The target is the protein component of ribonuclease P from Bacillota, which partners a catalytic RNA in trimming the 5′ ends of precursor tRNAs. The site considered here spans a helix, the face of a β-sheet and neighbouring loops, and mixes hydrophobic side chains with basic ones.

Target sequence: MKKEYRVKKSQEFAEIMNYKKFYTCPSFAIYVKPRKEDHARVGISVGKKMGKAVVRNKIKRQVRMMVQDIYSFEEKFDTIILVRVKYHEENYINNKKLLERLVKKVKI

The starting design is a helical minibinder of 70 residues: DSLLSILFAAAELALEDAMREMGGGSIDTLADAAADEMADIVDDIDGDSRTYRYYYRIAKRYLRRYLRRQ

In silico complex, binder last:
């Protein structure tokens, strides 16, 4: 995922999350806000309760792959993805379907 | 403070999760569960060794006041 498409700084997480529009499913919560740039940006958060650093890095890589397949980055909104513990209970393909359905629910 | 902003942005999500998981409960039980999730979110985004405990205390105080007014 290109650097220009990433949200990494806590201040930007705060800006998007404070729009207070969120959607949930078992494996994910997403916060959305009308995009700041002329392209969509995505931030990913994988909490310490998800496992040790090796496990969290693997999940982050998996979710980045899902985002690359789901987003064209032409979307009209920025997204923060919070990965939830139930992520462990689903395989990659099912988690990707759950995330895609969630993103498709967004109305801005 | 961006972490404090993230904390309060997570409150509605965390309360919905607590209510769904517990059905009902005392104000203290709901506030505890929701504050735990709020602090976990902040700690995940930009936490150090003290982040969870500091923000958990702030979140629980806020949630207890909020729930009493409901």
């Amino acid at each position: 995922m290109k650097k220009e498409y990433r949200v990494k700084k806590s201040q930007e997480f705060a800006e998007i999350m404070n729009y207070k529009k969120f959607y949930t499913c078992p494996s994910f919560a997403i916060y959305v806000k009308p995009r700041k740039e002329d392209h969509a940006r995505v931030g990913i958060s994988v909490g310490k309760k998800m496992g040790k650093a090796v496990v969290r890095n693997k999940i982050k890589r998996q979710v980045r792959m899902m985002v690359q397949d789901i987003y064209s980055f032409e979307e009209k909104f920025d997204t923060i993805i919070l990965v939830r513990v139930k992520y462990h209970e689903e395989n990659y393909i099912n988690n990707k379907k759950l995330l895609e359905r969630l993103v498709k629910k967004v109305k801005i | 403070d961006s972490l404090l902003s993230i904390l309060f942005a997570a409150a509605e999500l965390a309360l919905e999760d607590a209510m769904r998981e517990m059905g009902g409960g005392s104000i203290d039980t709901l506030a505890d569960a929701a504050a735990d999730e709020m602090a976990d979110i902040v700690d995940d985004i930009d936490g150090d060794s003290r982040t969870y405990r500091y923000y958990y205390r702030i979140a629980k105080r806020y949630l207890r006041r909020y729930l009493r007014r409901q």

Every structure and outcome described here is computed, and none has been measured.

At the start, binder helix 1 lays Ile6 against target Ser10, Phe13, Ala14 and Met17, and Leu13 against target Phe22, Ala29 and Tyr31. Binder helix 2 brings Ile41 to target Leu82 and places acidic residues along the target stretch from Ser45 to Lys49. Each variant is made from the working design, the best so far, and compared with it. Swaps always refer to binder residues.

With p.Ala9Gln, the modelled interface deteriorates sharply. Ala9, in binder helix 1, lies against target Met17 and Asn18 and makes a backbone hydrogen bond to target Tyr31. The glutamine variant cannot be placed reliably on the target, so its contacts are unknown. A likely explanation is that the helix approaches too closely here to admit a long polar side chain. Alanine stays.

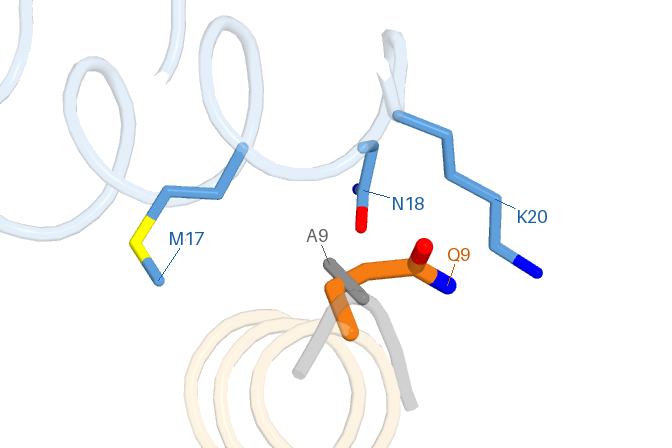
The p.Ala9Gln swap beside target Met17, Asn18 and Lys20, with the old side chain gray, the new one orange and target residues blue. Here and below, any dashes link polar atoms that lie close in one sampled model; a bond that most other predictions lack is treated as absent in the text.

The swap p.Ser5Ala leaves the modelled interface essentially unchanged. Serine and alanine at this helix 1 position both hydrogen-bond to target Asn18 through the backbone, which suggests that the hydroxyl contributes little. The working design keeps serine.

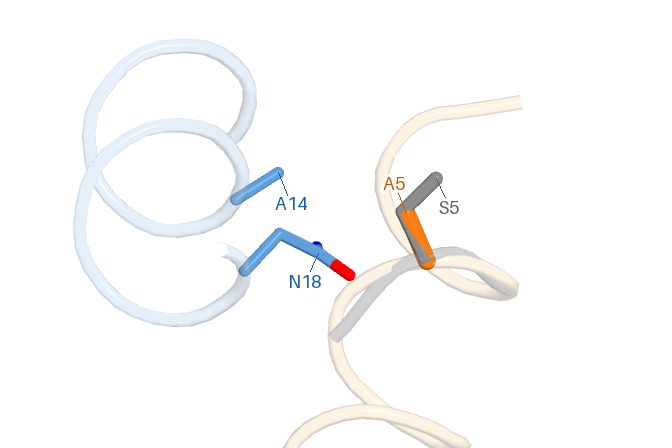
The p.Ser5Ala swap with target Ala14 and Asn18.

The variant p.Ser2Pro is expected to be a stronger binder and becomes the working design. Binder Ser2 touches target Ser10 and Gln11 and hydrogen-bonds to the former, whereas proline retains only the Gln11 contact. Elsewhere, binder Asp43 and Asp44 gain backbone-mediated hydrogen bonds with target Lys48, and binder Asp46 reaches target Ser10. Some contacts go, including the bonds from binder Ser5 to target Asn18 and binder Asp44 to target Ser45. Proline suits the start of a helix, where its missing amide hydrogen costs little, but the gain could also come from this wider resettling.

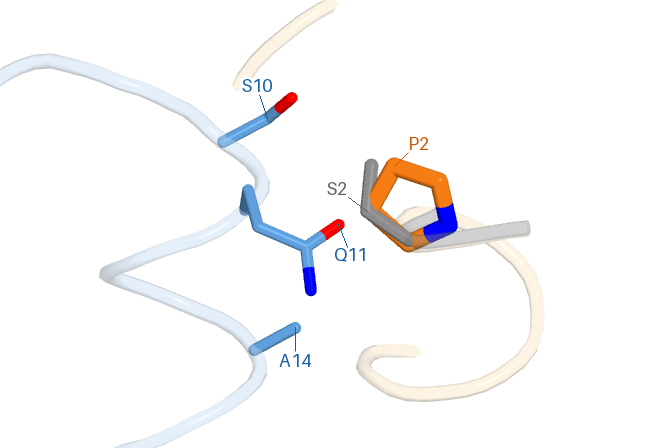
The p.Ser2Pro swap with target Ser10, Gln11 and Ala14.

After p.Ile45Ser, the design is expected to be a much weaker binder, and the swap is dropped. Ile45, in binder helix 2, rests on target Ser10 and Phe13; with serine, no dependable arrangement of the complex emerges. A small hydroxyl-bearing side chain probably cannot replace the hydrophobic cover that isoleucine gives the aromatic ring.

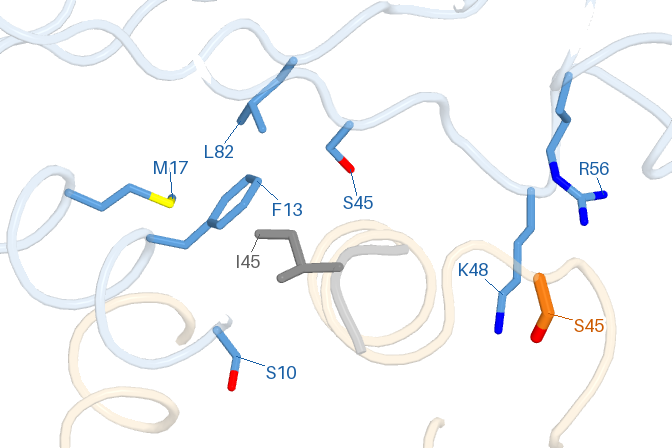
The p.Ile45Ser variant laid onto the earlier design's pose, with target residues including Ser10, Phe13, Met17 and Leu82.

Making p.Pro2Ala has no appreciable effect on the modelled interface, so proline remains. Alanine touches target Gln11 just as proline does. Binder Ile6 regains target Ser10, while binder Asp43 loses its backbone hydrogen bond to target Lys48. Since alanine does about as well, the earlier gain over serine probably does not depend on the proline ring itself.

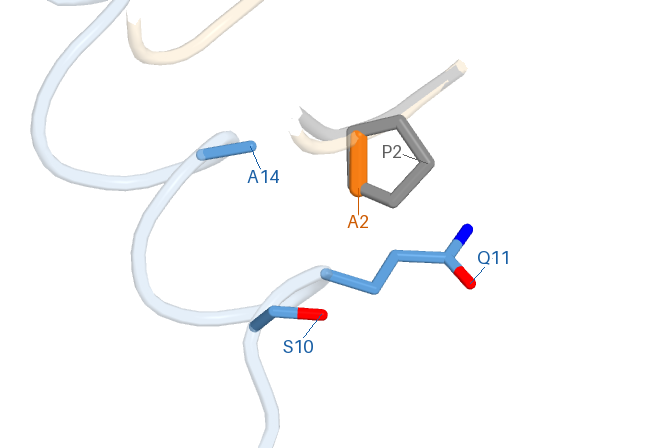
The p.Pro2Ala swap with target Ser10, Gln11 and Ala14.

The double swap p.Ser5Ile/p.Asp43Glu comes out level with the working design and is not adopted. Binder Ser5 only grazes target Ala14 and Asn18, and isoleucine settles against both. In helix 2, Glu43 preserves the packing and salt bridge that aspartate makes with target Lys48, but lacks the backbone hydrogen bond. Binder Asp44 shifts its bonding toward target Ser45 and Val46, and binder Asp46 leaves target Ser10. This variant alone cannot distinguish two neutral swaps from two that cancel.

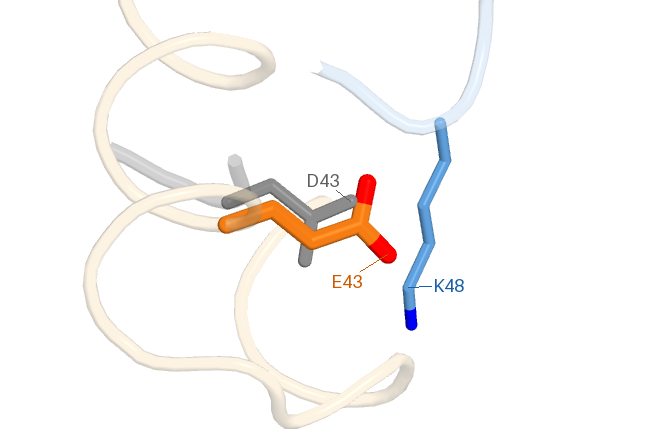
The p.Asp43Glu swap with target Lys48.

With p.Asp46Ile, a far weaker binder is expected, and aspartate is retained. Asp46 sits in the binder loop after helix 2, touching target Ser10, while isoleucine finds no lasting partner. Helix 2 also rearranges: binder Asp40 trades its salt bridge to target Lys49 for contacts with Gly47 and Lys48, and binder Asp43 loses packing and a hydrogen bond to that same Lys48. A branched hydrophobic residue may distort the loop and disturb the adjoining helix.

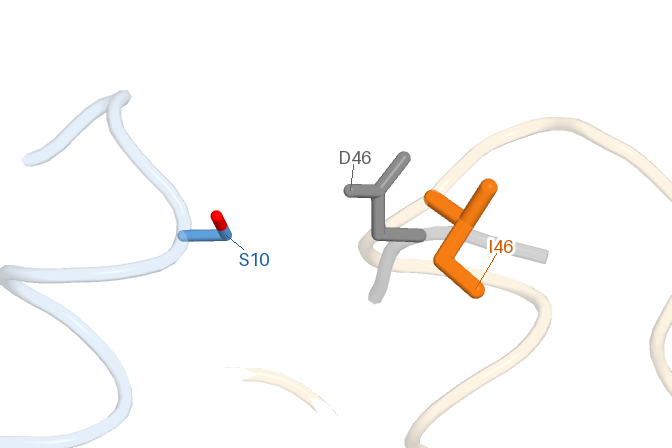
The p.Asp46Ile swap with target Ser10.

The swap p.Asp44Leu makes the modelled interface deteriorate severely and is discarded. In the working design, Asp44 of helix 2 lies against target Gly47 and hydrogen-bonds to the backbone of target Lys48. The leucine variant has no trustworthy placement. Its bulkier, nonpolar side chain is plausibly a poor fit so close to the target's polar main chain.

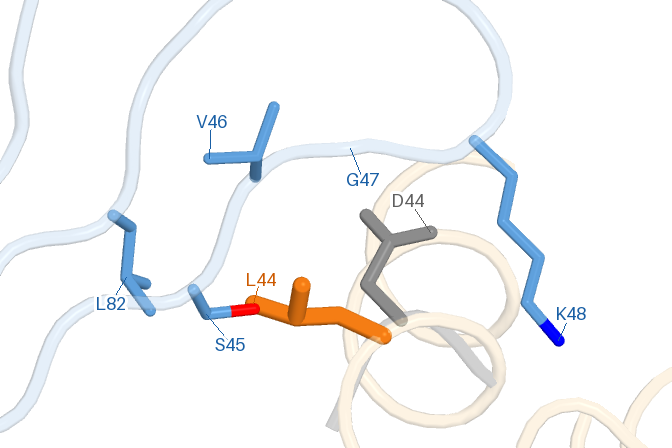
The p.Asp44Leu variant laid onto the earlier design's pose, with target Ser45, Val46, Gly47, Lys48 and Leu82.

The variant p.Asp17Glu is expected to be a weaker binder, so Asp17 stays in helix 1. Both acids form a salt bridge with target Arg84, and glutamate adds packing against it. However, alongside a few new contacts elsewhere, helix 2 loses the salt bridge from Asp40 to target Lys49 and hydrogen bonds with target Lys48. Accommodating the extra methylene may shift the binder, so that a local gain carries a distant cost.

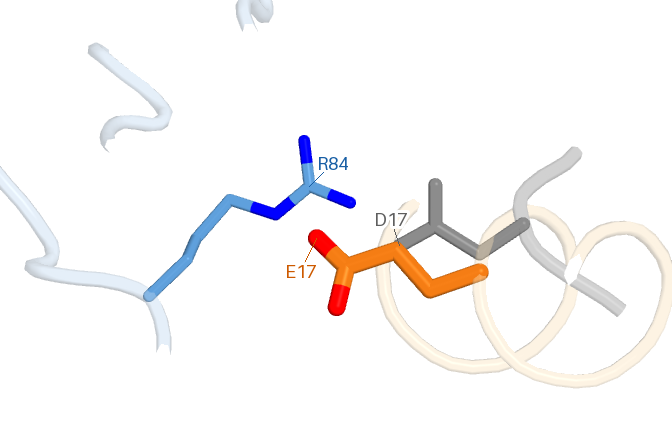
The p.Asp17Glu swap with target Arg84.

Under p.Asp44Lys, the modelled interface deteriorates greatly, and the working design stands. Aspartate fits against target Gly47 and the Lys48 backbone, but lysine leaves the binder's position uncertain. It would bring a long, positive side chain near target Lys48, Lys49 and Arg56. Repulsion may contribute, although the leucine result suggests that bulk is a shared problem.

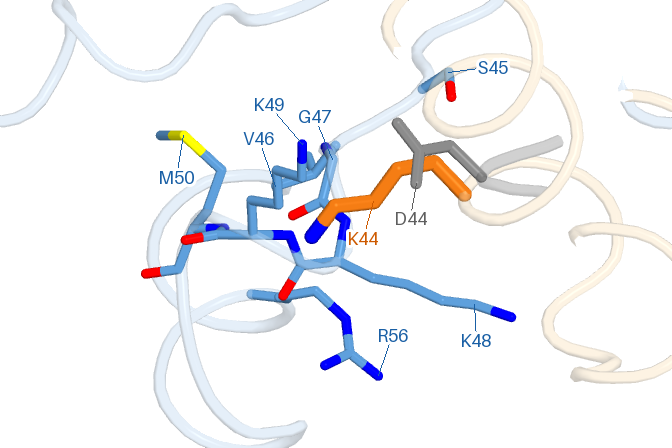
The p.Asp44Lys variant laid onto the earlier design's pose, with target Ser45 through Met50 and Arg56.

Introducing p.Glu12Met gives what is expected to be a much weaker binder, and glutamate is kept. Either side chain at this helix 1 position lies against target Phe22. Binder Asp43 and Asp44 lose hydrogen bonds with target Lys48 as Asp44 turns to target Ser45, but a similar shift occurred earlier without penalty. The contacts therefore do not explain so large a loss.

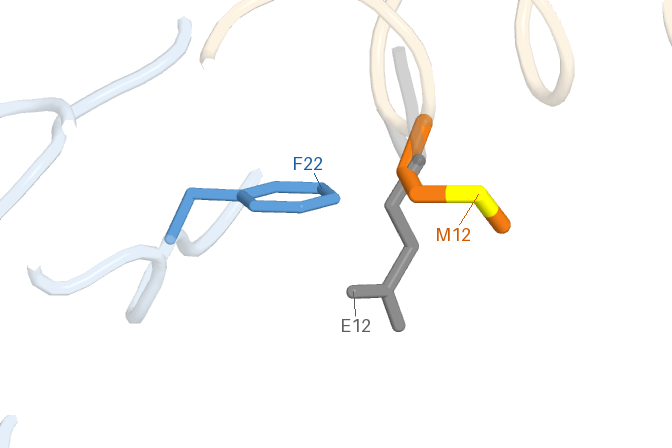
The p.Glu12Met swap with target Phe22.

When p.Ser5Ile is made alone, the modelled interface improves, and Ile5 joins Pro2 in the working design. The glancing approach of serine to target Ala14 and Asn18 becomes real packing, with no other contact changing. Isoleucine seems to span a gap between the helices that serine and alanine are too short to fill. In hindsight, p.Asp43Glu probably offset this benefit in the double variant.

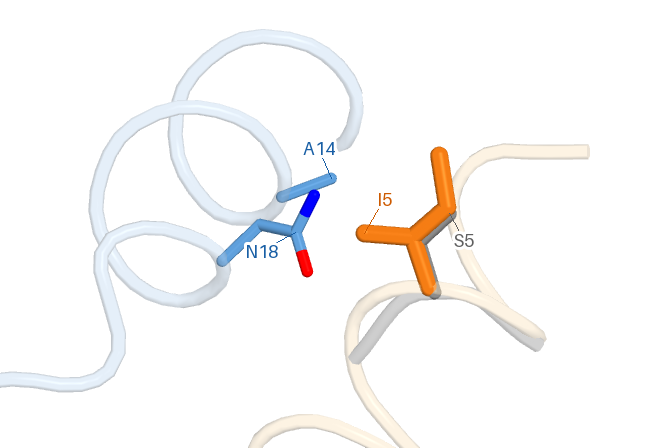
The p.Ser5Ile swap with target Ala14 and Asn18.

For p.Met19Arg/p.Arg20Glu, the modelled interface deteriorates, and neither swap is kept. Position 19 of helix 1 has no persistent target contact before or after. Binder Arg20 sits near the equally positive target Arg84, so reversing its charge looks attractive, yet glutamate forms no stable salt bridge. Binder Asp44 meanwhile moves from target Lys48 toward Ser45 and Val46. These contacts offer no clear cause, and the loss cannot be assigned to either swap.

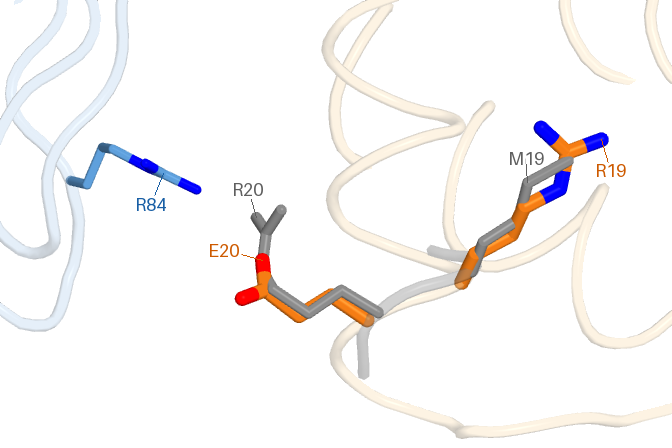
The p.Met19Arg/p.Arg20Glu swaps with target Arg84.

The pair p.Glu16Met/p.Asp44Ala is expected to give a stronger binder, and both swaps enter the working design. In helix 1, Met16 lies on target Phe22 as glutamate did, and its flexible, sulfur-containing chain may suit the ring better. In helix 2, Ala44 gives up the hydrogen bond to the target Lys48 backbone and only brushes target Ser45, Val46 and Gly47. Neither swap is tested alone, so neither can take the credit. Still, an acid at position 44 is evidently dispensable in this setting, which supports size as the trouble with leucine and lysine.

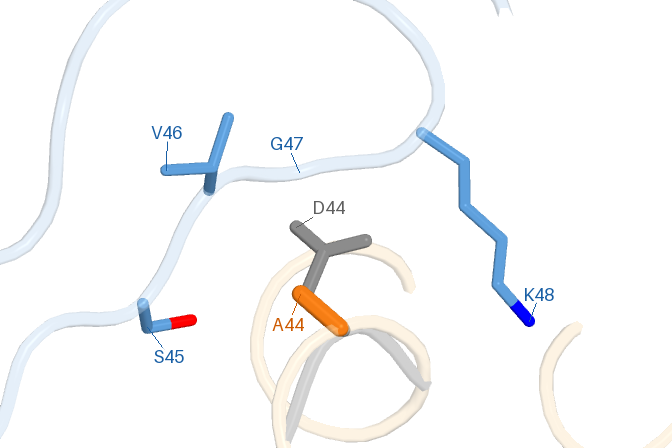
The p.Asp44Ala swap with target Ser45, Val46, Gly47 and Lys48.

With p.Leu4Ile/p.Asp46Ser, the modelled interface holds steady, and the pair is not carried forward. Position 4 of helix 1 does not engage the target in either form. Binder Asp46 now both touches and hydrogen-bonds to target Ser10, and serine loses these interactions. Unless the swap at position 4 compensates, that contact matters little, and the earlier damage from isoleucine at position 46 more likely reflects its shape or hydrophobicity.

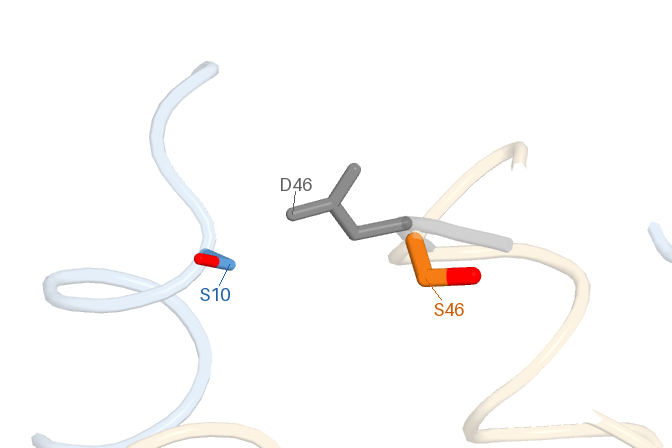
The p.Asp46Ser swap with target Ser10.

The variant p.Leu30Ile is expected to bind about as well as the working design, which keeps leucine. Neither isomer at this helix 2 position makes sustained contact with the target, consistent with a conservative change away from the interface.

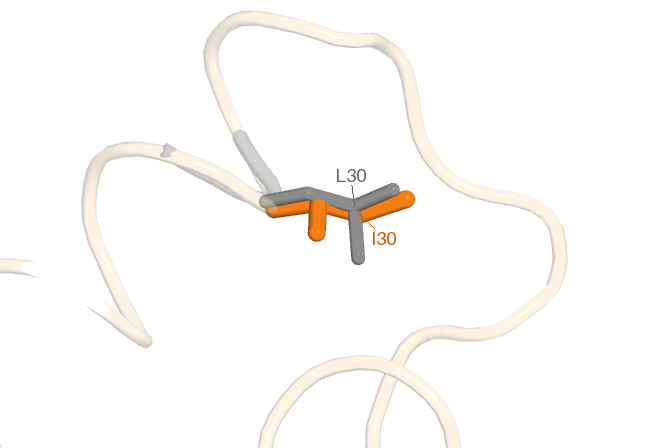
The p.Leu30Ile swap, with no target residue near enough to draw.

After p.Asp43Leu, the modelled interface neither improves nor deteriorates appreciably, and aspartate stays. Binder Asp43 lies against target Lys48 and forms a salt bridge with it, whereas leucine makes no consistent contact. The bridge apparently adds little, as is common when charged groups can interact with water instead.

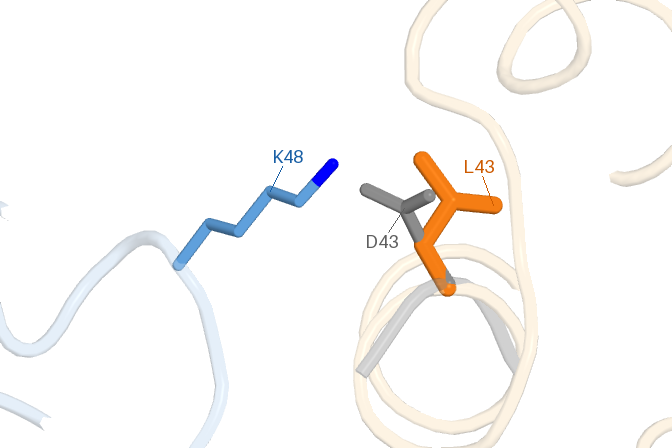
The p.Asp43Leu swap with target Lys48.

The best design overall carries p.Ser2Pro/p.Ser5Ile/p.Glu16Met/p.Asp44Ala. Its interface is predicted with confidence, and it is expected to be a much stronger binder than the starting design.

Final sequence: DPLLIILFAAAELALMDAMREMGGGSIDTLADAAADEMADIVDAIDGDSRTYRYYYRIAKRYLRRYLRRQ

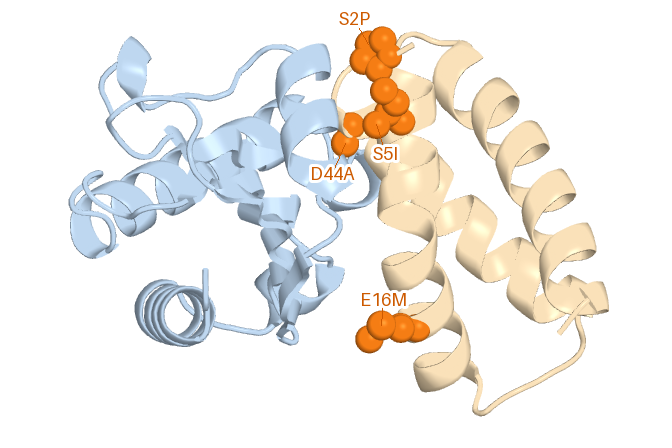
The whole final complex, with the target pale blue, the binder pale orange and side chains that differ from the start as orange spheres.

Against this target, the predictions favor a closely fitted nonpolar face on binder helix 1: Ile5 against target Ala14 and Asn18, a small Ala9 against target Met17, and proline or alanine at position 2 beside target Gln11. On helix 2 they favor hydrophobic Ile45 over target Phe13. Binder Ile6, Leu13 and Ile41 complete this surface in the model, though none was varied.

Around that core, the predictions favor binder Glu12 beside target Phe22 and the shorter acid, Asp17, opposite target Arg84. Binder Met16 on target Phe22 and a small Ala44 near target Gly47 are favored as a pair. Binder position 43 can do without its salt bridge, and loop position 46 appears to suit a small polar residue. The changes to avoid, on these predictions, are glutamine at 9, methionine at 12, glutamate at 17, Arg19 combined with Glu20, bulky residues at 44, serine at 45 and isoleucine at 46.